A binder for this site on the conserved domain protein from Alphaproteobacteria had to grip a surface with few large side chains at its centre. A helix presented Ala49, Ala52, Ala53 and Ala54 and ran into a loop at Gly55, offering mostly methyl groups and backbone. Around these lay the nonpolar Pro15, Val18, Leu19 and Phe50 and the charged Arg22, Asp46 and Arg73.The target sequence was: MDADRSLDCTGLVCPLPVLRARKVLSGMAPGQVLAVSATDPAAPRDFDAFCAAAGHTLLDREERDGVFGFRIRRGG

The starting antibody Fv was: VH: EVQLVQSGAEVKKPGSSVKVSCKASGYNFTDYSISWVRQAPGQGLEWMGVINPDDGGTNYAQKFQGRVTITADESTSTAYMELSSLRSEDTAVYYCARIPPGLGLVLAYWGQGTLVTVSS VL: NFMLTQPHSVSESPGKTVTISCTRSSGISEDDDVQWYQQRPGSAPTTVIYEDDKRPSGVPDRFSGSIDSSSNSASLTISGLKTEDEADYYCQSYDFTTIETVFGGGTKLTVL

A model of the two together, with the target as the first chain:
């Protein structure tokens, strides 16, 4: 579905996908949605845990051909 | 004003469980995550876990994985921390703390603390 | 998994300046934010520094924070020490690999 921003983290490994997403989210307004692509097998657990800690909502996650997609609503 | 008010002190026997409440007021409860931190007598702060009340997502410190459960009740604006299989070394003051909006990494507002004493 | 190491205690006279160190075992980078909390006896902690060097509203400007990447450390500096500053101080950072909050061991500040 629609996202306000997108971020390509394919090929990056922990902790870089979360660090990049954190930086992008800090520049977004509360309620805006970031779409993230990642290939690190740790990404689903890392983003679940980060969203819990940061107060963001993980709206959706999916996997297709080894690529994870996450849609994250900025908290606040 | 933002307030986090915790339930009262408890005395527990080894092997039992305790559930501490943290009632939030002065802000929109689902907008902010809540962390739980404990402090044994004369010791430092020890992070236990966090919940995002918006979706119920949690993350627990590895040390407490399997013994701690953190929940939130949106209708009462209250977070809960339950610790099972209590031992004497679980004697501590337990705090809830709110994480400010956005990055979620600062524990900005703290509850008053709840003393849990585990003794035979 | 990293550790944050603080001195067990520091002491200094009223009116003087004290610096409390916080050393990360795996190094501090520009992506790491360090918070500092003050805890007076019998009370919950309160934030005195967040995001390395920022003060919450109501915290006096004699409290300051800094980062020294070359020594893998953060510092809390309190100038013009007052007896009310006597407390325990904790640094805190976030481990983005394990997604956990990490506290330093705490430093007891005595003002004498």
């Amino acid at each position: 579905m629609d996202a306000d921003r997108s971020l390509d983290c394919t090929g990056l490994v922990c902790p870089l996908p979360v660090l990049r997403a954190r930086k992008v989210l800090s520049g977004m307004a509360p309620g805006q949605v970031l779409a993230v692509s990642a290939t690190d097998p740790a990404a689903p657990r890392d983003f679940d845990a980060f969203c819990a800690a940061a107060g963001h909502t993980l709206l959706d996650r999916e996997e297709r051909d080894g690529v994870f997609g996450f849609r994250i609503r900025r908290g606040g | 004003e933002v307030q986090l008010v915790q339930s009262g002190a408890e005395v527990k026997k080894p092997g039992s469980s305790v559930k501490v409440s943290c009632k939030a007021s002065g802000y929109n409860f689902t907008d902010y995550s809540i962390s739980w931190v404990r402090q044994a007598p004369g010791q430092g702060l020890e992070w236990m876990g966090v919940i995002n009340p918006d979706d119920g997502g949690t993350n627990y410190a590895q040390k407490f994985q399997g013994r701690v459960t953190i929940t939130a009740d949106e209708s009462t604006s209250t977070a809960y921390m339950e610790l099972s299989s209590l031992r004497s070394e679980d004697t501590a003051v337990y705090y809830c703390a709110r994480i400010p909006p956005g990055l979620g990494l600062v524990l900005a507002y703290w509850g008053q603390g709840t003393l849990v004493t585990v003794s035979s | 998994n990293f550790m944050l190491t603080q001195p067990h205690s520091v002491s200094e006279s009223p009116g003087k300046t004290v610096t409390i160190s916080c050393t990360r075992s795996s190094g501090i980078s520009e992506d790491d934010d360090v918070q500092w909390y003050q805890q007076r006896p019998g009370s919950a902690p309160t934030t005195v520094i967040y995001e390395d060097d920022k003060r919450p509203s109501g915290v006096p400007d004699r409290f300051s924070g800094s980062i020294d990447s070359s020594s893998n450390s953060a510092s809390l500096t309190i100038s013009g020490l007052k007896t009310e500053d006597e407390a325990d101080y904790y640094c805190q950072s976030y481990d983005f690999t394990t997604i956990e909050t990490v506290f330093g061991g705490g430093t007891k500040l005595t003002v004498l």

Binder residues are labelled heavy or light and numbered sequentially along each chain, and residues without a chain label belong to the target. All structures and effects on binding described here came from structure prediction, not from experiments. Each variant was compared with its parent, the best design up to that point.

The first variant combined heavy Ile99→Thr/light Phe96→Pro. Heavy Ile99, in CDR-H3, had only grazed Ala53, whereas light Phe96, in CDR-L3, had rested against Leu19 and Arg22. The predicted loss was large, and the Fv could not be placed with confidence. Proline removed an aromatic face and restricted the loop backbone, a plausible cause, although the threonine may also have contributed.

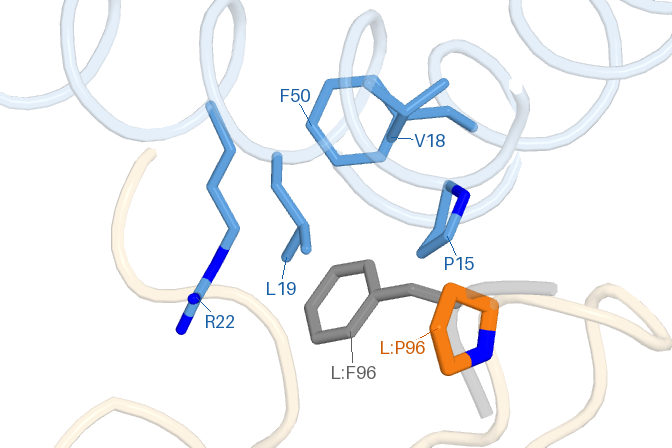
Light Phe96→Pro is overlaid on the parent pose near Leu19 and Arg22, with the old side chain gray, the new one orange and target residues blue. Here and below, any dashes link polar atoms that lie close in one sampled model; some don't hold up in repeat predictions, and the text doesn't count them.

In heavy Asp55→His/light Asp33→Glu, the CDR-H2 aspartate had lain at the edge of His56, Thr57 and Leu58, and the CDR-L1 aspartate had formed a salt bridge with Arg22. This variant scored far below the parent and yielded no reliable complex. One mutation removed a negative charge and the other moved one outward by a methylene, but their effects could not be separated.

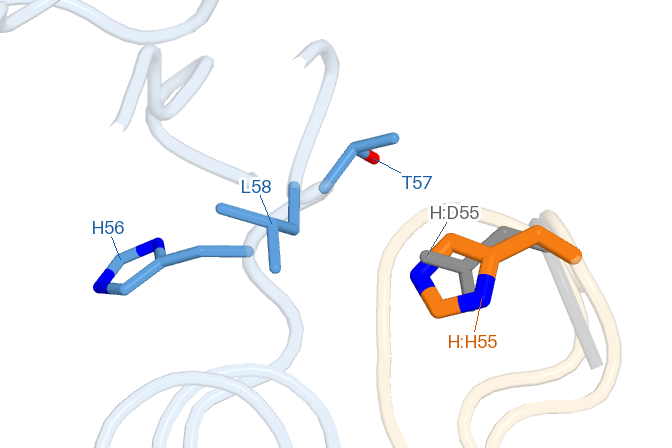
Heavy Asp55→His is overlaid on the parent pose beside His56, Thr57 and Leu58.

Heavy Val106→Glu altered a CDR-H3 residue that had no consistent contact with the target. It brought a predicted gain, and the variant became the parent. The glutamate made no consistent contact either, although heavy Asp31 now lay against Gly76. The contacts offered little explanation, and an indirect effect on loop shape or overall charge remained conjecture.

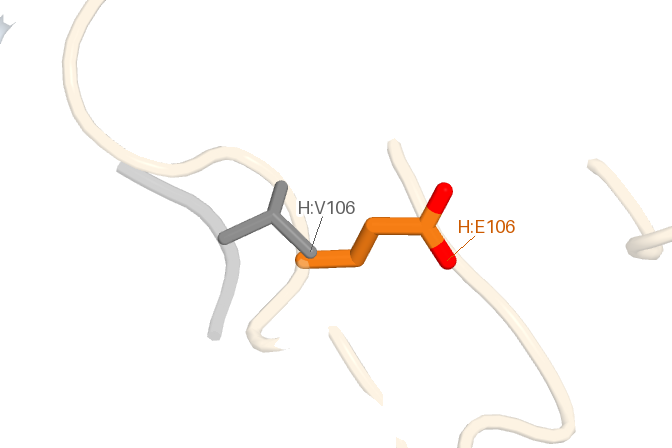
Heavy Val106→Glu is shown with no target residue near enough to draw.

Heavy Ser33→Tyr/heavy Gly102→Lys changed two small residues that had hydrogen-bonded to target backbone, the CDR-H1 serine at Ala52 and Gly55, and the CDR-H3 glycine, through its own backbone, at Ala54. A large predicted loss followed. The Fv adopted a different pose, with the lysine against Cys14 and the tyrosine skimming Cys14 and Pro15. Either bulky side chain could have prevented a close approach to the end of the helix.

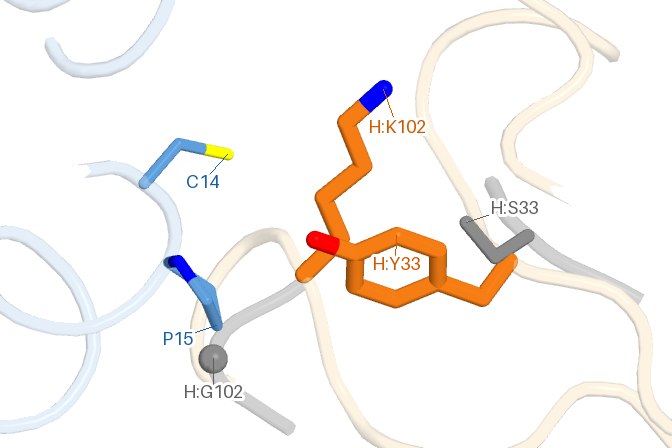
Heavy Ser33→Tyr/heavy Gly102→Lys is shown near Cys14 and Pro15, with the parent overlaid on the variant's pose.

Light Ser29→Ile/light Ile99→Met paired a CDR-L1 position lacking any regular target contact with a CDR-L3 position that had touched Ala49. The pair scored far below the parent. No dependable binding mode emerged, so the contacts could not show which mutation was responsible.

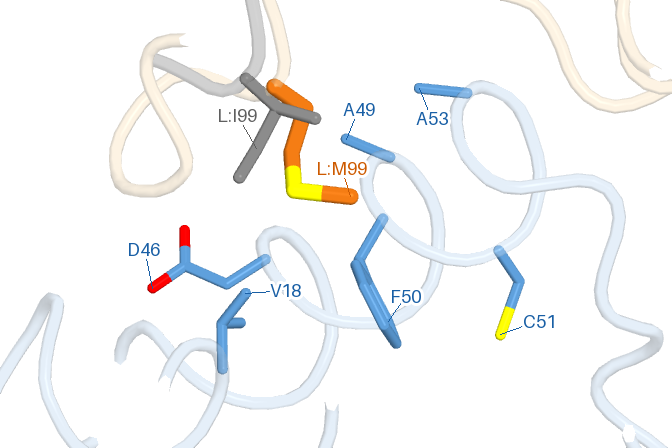
Light Ile99→Met is overlaid on the parent pose near Val18, Asp46, Ala49 and Phe50.

The next variant, heavy Asn59→Val/light Asp33→Tyr, replaced a CDR-H2 amide lying against Ala49 and the carboxylate paired with Arg22. The result was a large predicted loss, with the placement of the Fv left uncertain. Removal of the salt bridge may have mattered in this parent, but so may the exchange of a polar amide for a branched hydrocarbon.

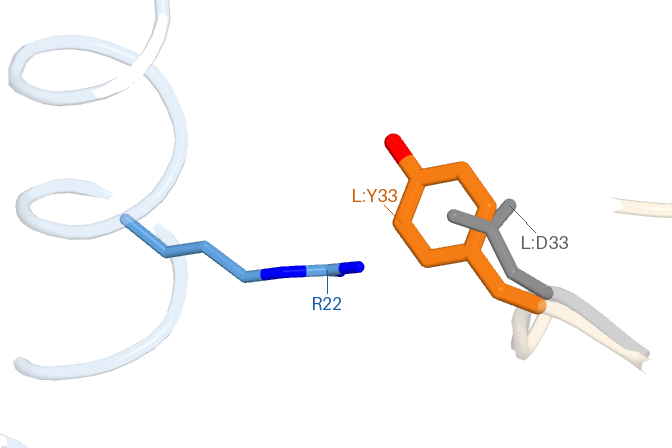
Light Asp33→Tyr is overlaid on the parent pose next to Arg22.

Heavy Asp31→Asn/heavy Leu103→Trp modified the CDR-H1 contact with Gly76 and a CDR-H3 leucine that, in this parent, had covered Phe50, Ala53 and Ala54. The variant scored below the parent. The tryptophan lay instead against Arg22, Ser26 and Arg74, while heavy Leu105 took up Ala53 and Ala54 and light Tyr94 met Ala53. Gly76 lost its contact with heavy Pro101 and was only brushed by the asparagine. The indole may have been too large for the leucine's place, though the looser hold on Gly76 was another candidate.

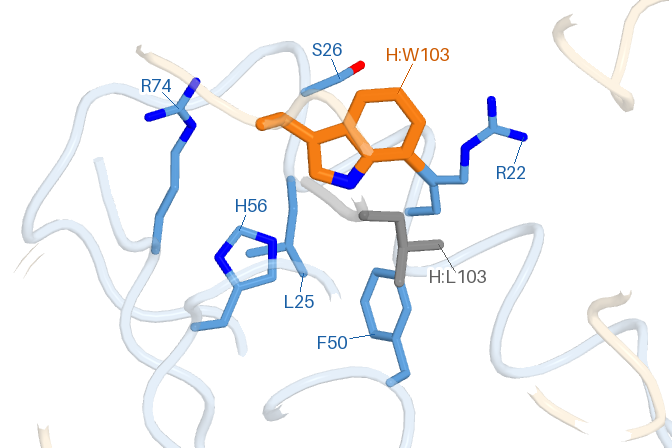
Heavy Leu103→Trp is shown near Arg22, Ser26, Phe50 and Arg74, with the parent overlaid on the variant's pose.

Both mutations in light Thr97→Ile/light Ile99→Met fell in CDR-L3, where the threonine had touched Cys14 and the isoleucine Ala49. The predicted gain was large, and both were carried forward. Light Ile97 covered Cys14 and Pro15 and made a backbone hydrogen bond to Arg45, while light Met99 reached Val18, Asp46, Ala49 and Phe50. Light Tyr94 also gained contact with Ala53, and light Phe96 with Val18. The long, flexible methionine probably fitted between the two helices while the isoleucine extended the nonpolar contact, but neither was tested alone. The earlier loss involving this methionine therefore seemed to reflect light Ser29→Ile or a dependence on the neighbouring residues.

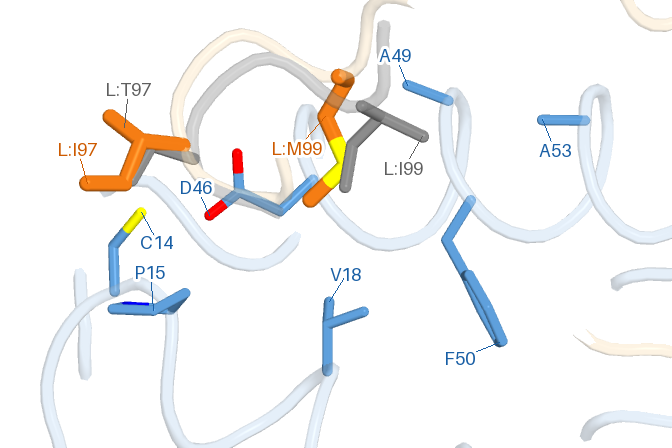
Light Thr97→Ile/light Ile99→Met is shown with Cys14, Pro15, Val18, Asp46, Ala49 and Phe50.

Heavy Ser33→Gly, made alone, removed the side chain from the residue bonded to the backbone of Ala52 and Gly55. It scored far below the parent. The glycine retained only glancing contact with those residues, and a new contact between heavy Leu103 and Arg22 did not compensate. Carbonyls at the end of a helix often lack hydrogen-bond partners, which the serine hydroxyl likely supplied, although glycine's flexibility may have added to the cost.

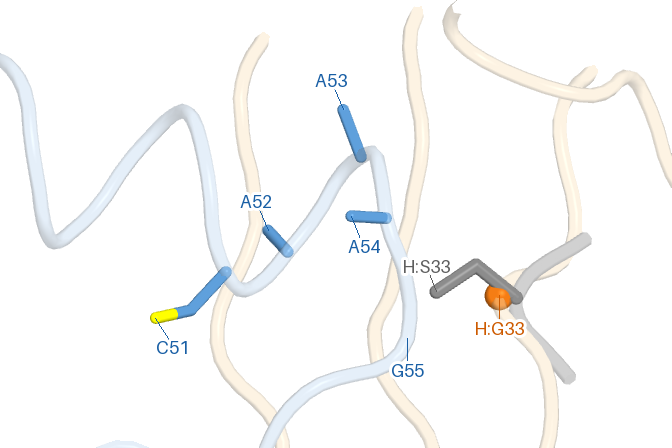
Heavy Ser33→Gly is shown beside the target segment from Cys51 to Gly55.

Light Ser29→Ile/light Met99→Lys changed the noncontacting CDR-L1 serine together with the methionine lying among Val18, Asp46, Ala49 and Phe50. This produced a large predicted loss. In the altered pose, the lysine bonded to the backbone of Thr10 and lay along Gly11 and Leu12, while the isoleucine found no lasting partner. Burying a charge in the methionine's largely nonpolar site was probably unfavorable, but light Ser29→Ile had now appeared in two large losses and could not be cleared.

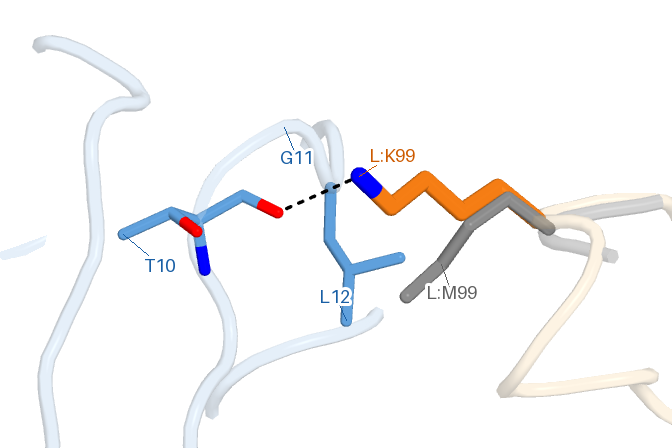
Light Met99→Lys is shown near Thr10, Gly11 and Leu12, with the parent overlaid on the variant's pose.

In light Ile97→Thr/light Met99→Lys, the same methionine was replaced along with the isoleucine that had engaged Cys14, Pro15 and Arg45. The variant scored far below the parent, and no convincing complex was obtained. Lysine was common to this variant and the previous one, which strengthened the inference that light position 99 disfavored a positive charge.

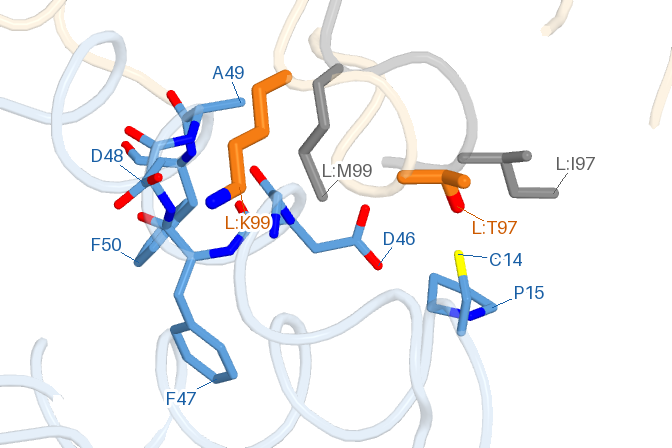
Light Ile97→Thr/light Met99→Lys is overlaid on the parent pose near Cys14, Pro15 and Arg45 through Phe50.

Heavy Pro100→Gly/light Phe96→Tyr involved a CDR-H3 proline without a stable target contact and the ring that had lain against Val18, Leu19 and Arg22. The pair scored above the parent and replaced it. Light Tyr96 kept those contacts, added Phe50 and hydrogen-bonded to Arg22. Elsewhere, heavy Asp55 bonded to the backbone of Leu58, and heavy Leu103 met Ser26. Tyrosine appeared to suit a nonpolar patch bordered by arginine because it offered both a ring and a hydroxyl, although a more flexible CDR-H3 could also have explained the result.

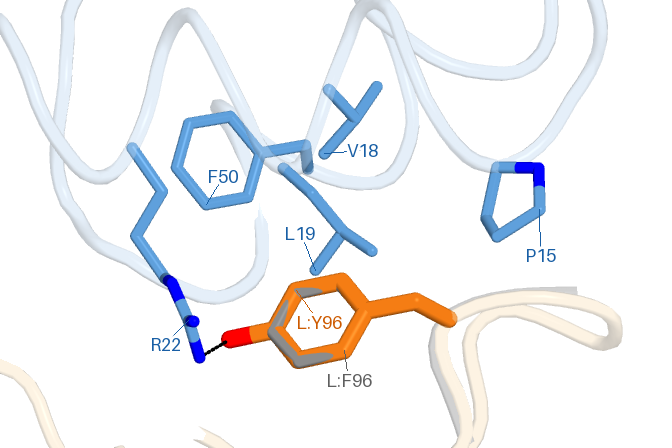
Light Phe96→Tyr is shown with Pro15, Val18, Leu19, Arg22 and Phe50.

Heavy Asp31→Thr/heavy Ile99→Phe replaced an aspartate on the fringe of Gly55, Gly75 and Gly76 and an isoleucine that now rested on Ala54. The outcome was a predicted loss. The threonine contacted Gly76, the phenylalanine met Ala53 instead of Ala54, and the bond from heavy Asp55 to Leu58 disappeared. The larger ring may have shifted the heavy chain along the helix, though the lost charge could also have counted.

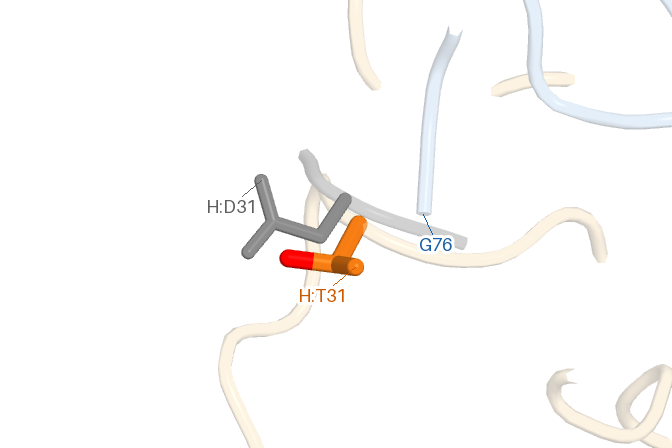
Heavy Asp31→Thr is shown next to Gly76.

With heavy Ser33→Thr/heavy Leu103→Phe, the affected contacts were the serine's bonds to Ala52 and Gly55 and the leucine's contact with Ser26. This variant scored below the parent. The threonine lay against Ala53 and bonded to that residue's backbone instead, the phenylalanine touched Ser26 and Arg74, and heavy Asp55 again lost its bond to Leu58. The extra methyl group plausibly redirected the hydroxyl, consistent with a narrow preference for serine. However, both variants with an aromatic residue at heavy position 103 had also lost ground.

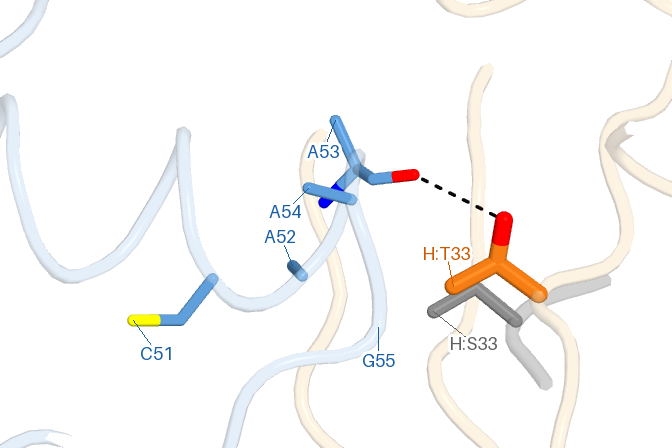
Heavy Ser33→Thr is shown with Cys51, Ala52, Ala53, Ala54 and Gly55.

Light Ile97→Leu exchanged isomers at a position that touched Pro15 in this parent. The prediction was essentially unchanged, and isoleucine was retained. The leucine covered Cys14 and Pro15 and made a backbone hydrogen bond to Arg45, while heavy Asp31 regained Gly76. This part of the target seemed indifferent to where the side chain branched.

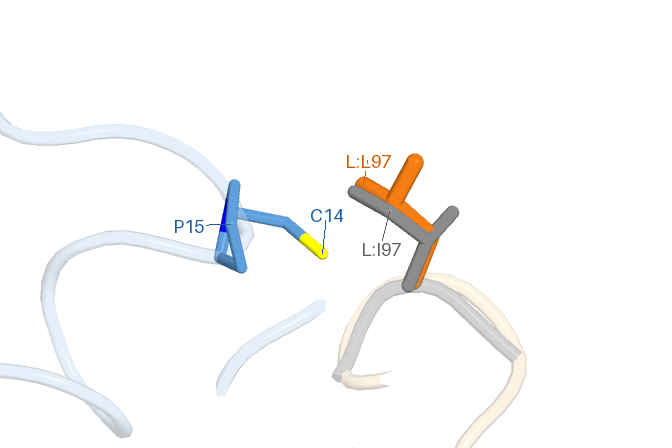
Light Ile97→Leu is shown beside Cys14 and Pro15.

Heavy Gly57→Leu/light Asp33→Phe altered a CDR-H2 glycine that had skimmed Ala52 and an aspartate that by now only brushed Arg22. The variant scored about level with the parent and was not kept. The leucine contacted Asp48 and Ala52, the phenylalanine lay against Arg22, and light Asp31 met Leu19. These additions may have been offset, since light Tyr96 no longer rested on Arg22 and heavy Asp55 lost its bond to Leu58. A carboxylate at light position 33 thus appeared dispensable in this background.

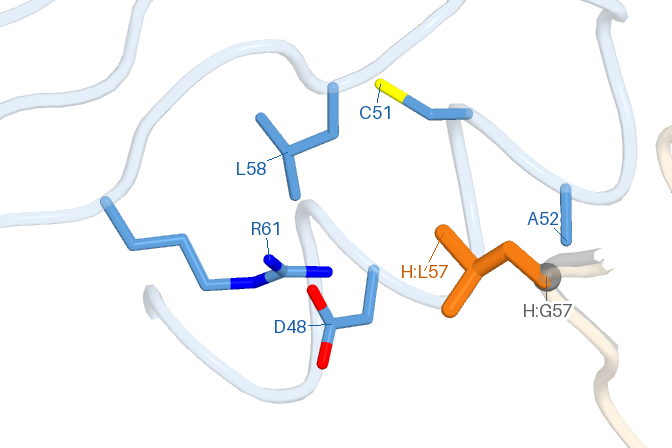
Heavy Gly57→Leu is shown with Asp48, Cys51, Ala52, Leu58 and Arg61.

In heavy Asn59→Tyr/light Ile97→Thr, the asparagine had touched Ala49 and the isoleucine Pro15. Neither a clear gain nor a clear loss was predicted, so the parent stood. The tyrosine kept Ala49 and both contacted and hydrogen-bonded to Arg45, whereas the threonine gave up Pro15 and bonded to Arg45 through its backbone. The two effects may have cancelled, or both may have been small. Tolerance of this threonine further implicated light Met99→Lys in their earlier pairing.

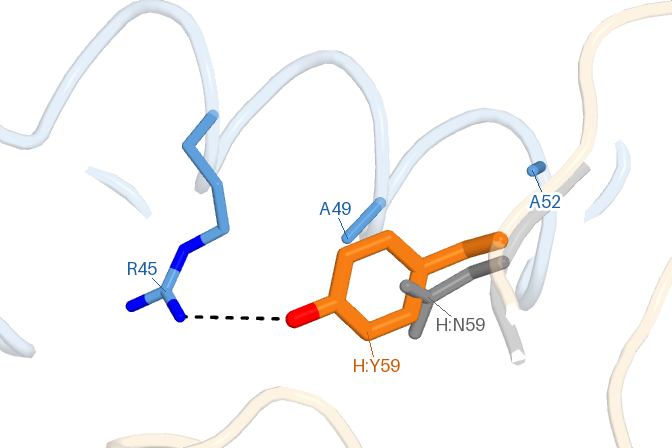
Heavy Asn59→Tyr is shown near Arg45, Ala49 and Ala52.

Heavy Val50→Gly/heavy Gly57→Tyr redistributed bulk within CDR-H2, where the valine had covered Ala52 and Ala53 and the glycine had just reached Ala52. A large predicted loss resulted. Heavy Gly50 had no persistent target contact, while the tyrosine lay against Asp48 and hydrogen-bonded to Arg61. Because leucine had been tolerated at heavy position 57, uncovering the alanines was the likelier cause, although a penalty from the tyrosine was not excluded.

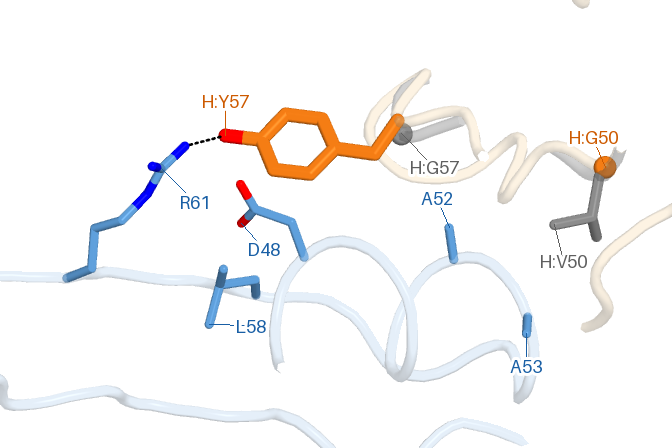
Heavy Val50→Gly/heavy Gly57→Tyr is shown with Asp48, Ala52, Ala53, Leu58 and Arg61.

The best design overall carried heavy Pro100→Gly/heavy Val106→Glu/light Phe96→Tyr/light Thr97→Ile/light Ile99→Met. It scored far above the starting Fv, and its interface was predicted with confidence.

Its sequence was: VH: EVQLVQSGAEVKKPGSSVKVSCKASGYNFTDYSISWVRQAPGQGLEWMGVINPDDGGTNYAQKFQGRVTITADESTSTAYMELSSLRSEDTAVYYCARIGPGLGLELAYWGQGTLVTVSS VL: NFMLTQPHSVSESPGKTVTISCTRSSGISEDDDVQWYQQRPGSAPTTVIYEDDKRPSGVPDRFSGSIDSSSNSASLTISGLKTEDEADYYCQSYDYITMETVFGGGTKLTVL

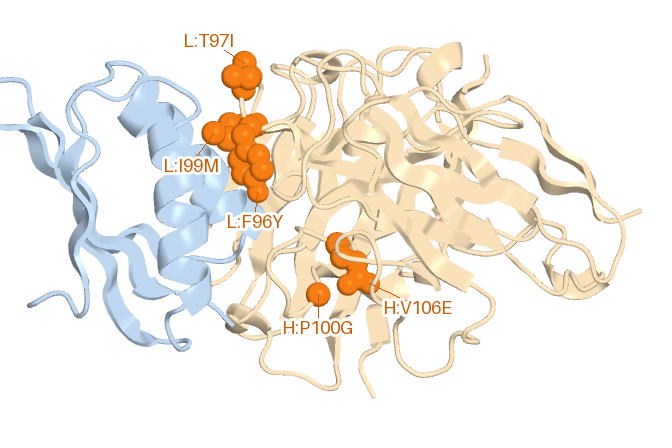
The final complex is shown with the target pale blue, the binder pale orange and the side chains that differ from the start as orange spheres.

Taken together, the predictions favored small polar groups against the target's exposed backbone and aliphatic side chains against its alanines. Heavy Ser33, bonded to Ala52 and Gly55, had the most direct support. Heavy Asn52, Asp54 and Asp55 continued the hydrogen bonding along His56, Thr57 and Leu58, with heavy Asp54 also pairing with Arg73. Heavy Val50, heavy Ile99, heavy Leu105 and light Tyr94 covered Ala52 through Ala54. In CDR-L3, the preferred combination was tyrosine at light position 96 beside Leu19 and Arg22, isoleucine or leucine at 97 against Pro15, and methionine at 99 between the helices. Heavy Glu106 was favored without a direct contact, and heavy Gly100 was assessed only alongside light Tyr96.

The predictions argued against replacing heavy Ser33. Less certainly, because the mutations came in pairs, they disfavored stripping the side chain from heavy Val50, adding bulk at heavy positions 99, 102 or 103, and introducing isoleucine at light 29, proline at light 96 or lysine at light 99. Extra contacts around the rim brought no predicted gain, and the favored designs kept both the close heavy-chain fit at the end of the helix and the largely nonpolar contact made by CDR-L3.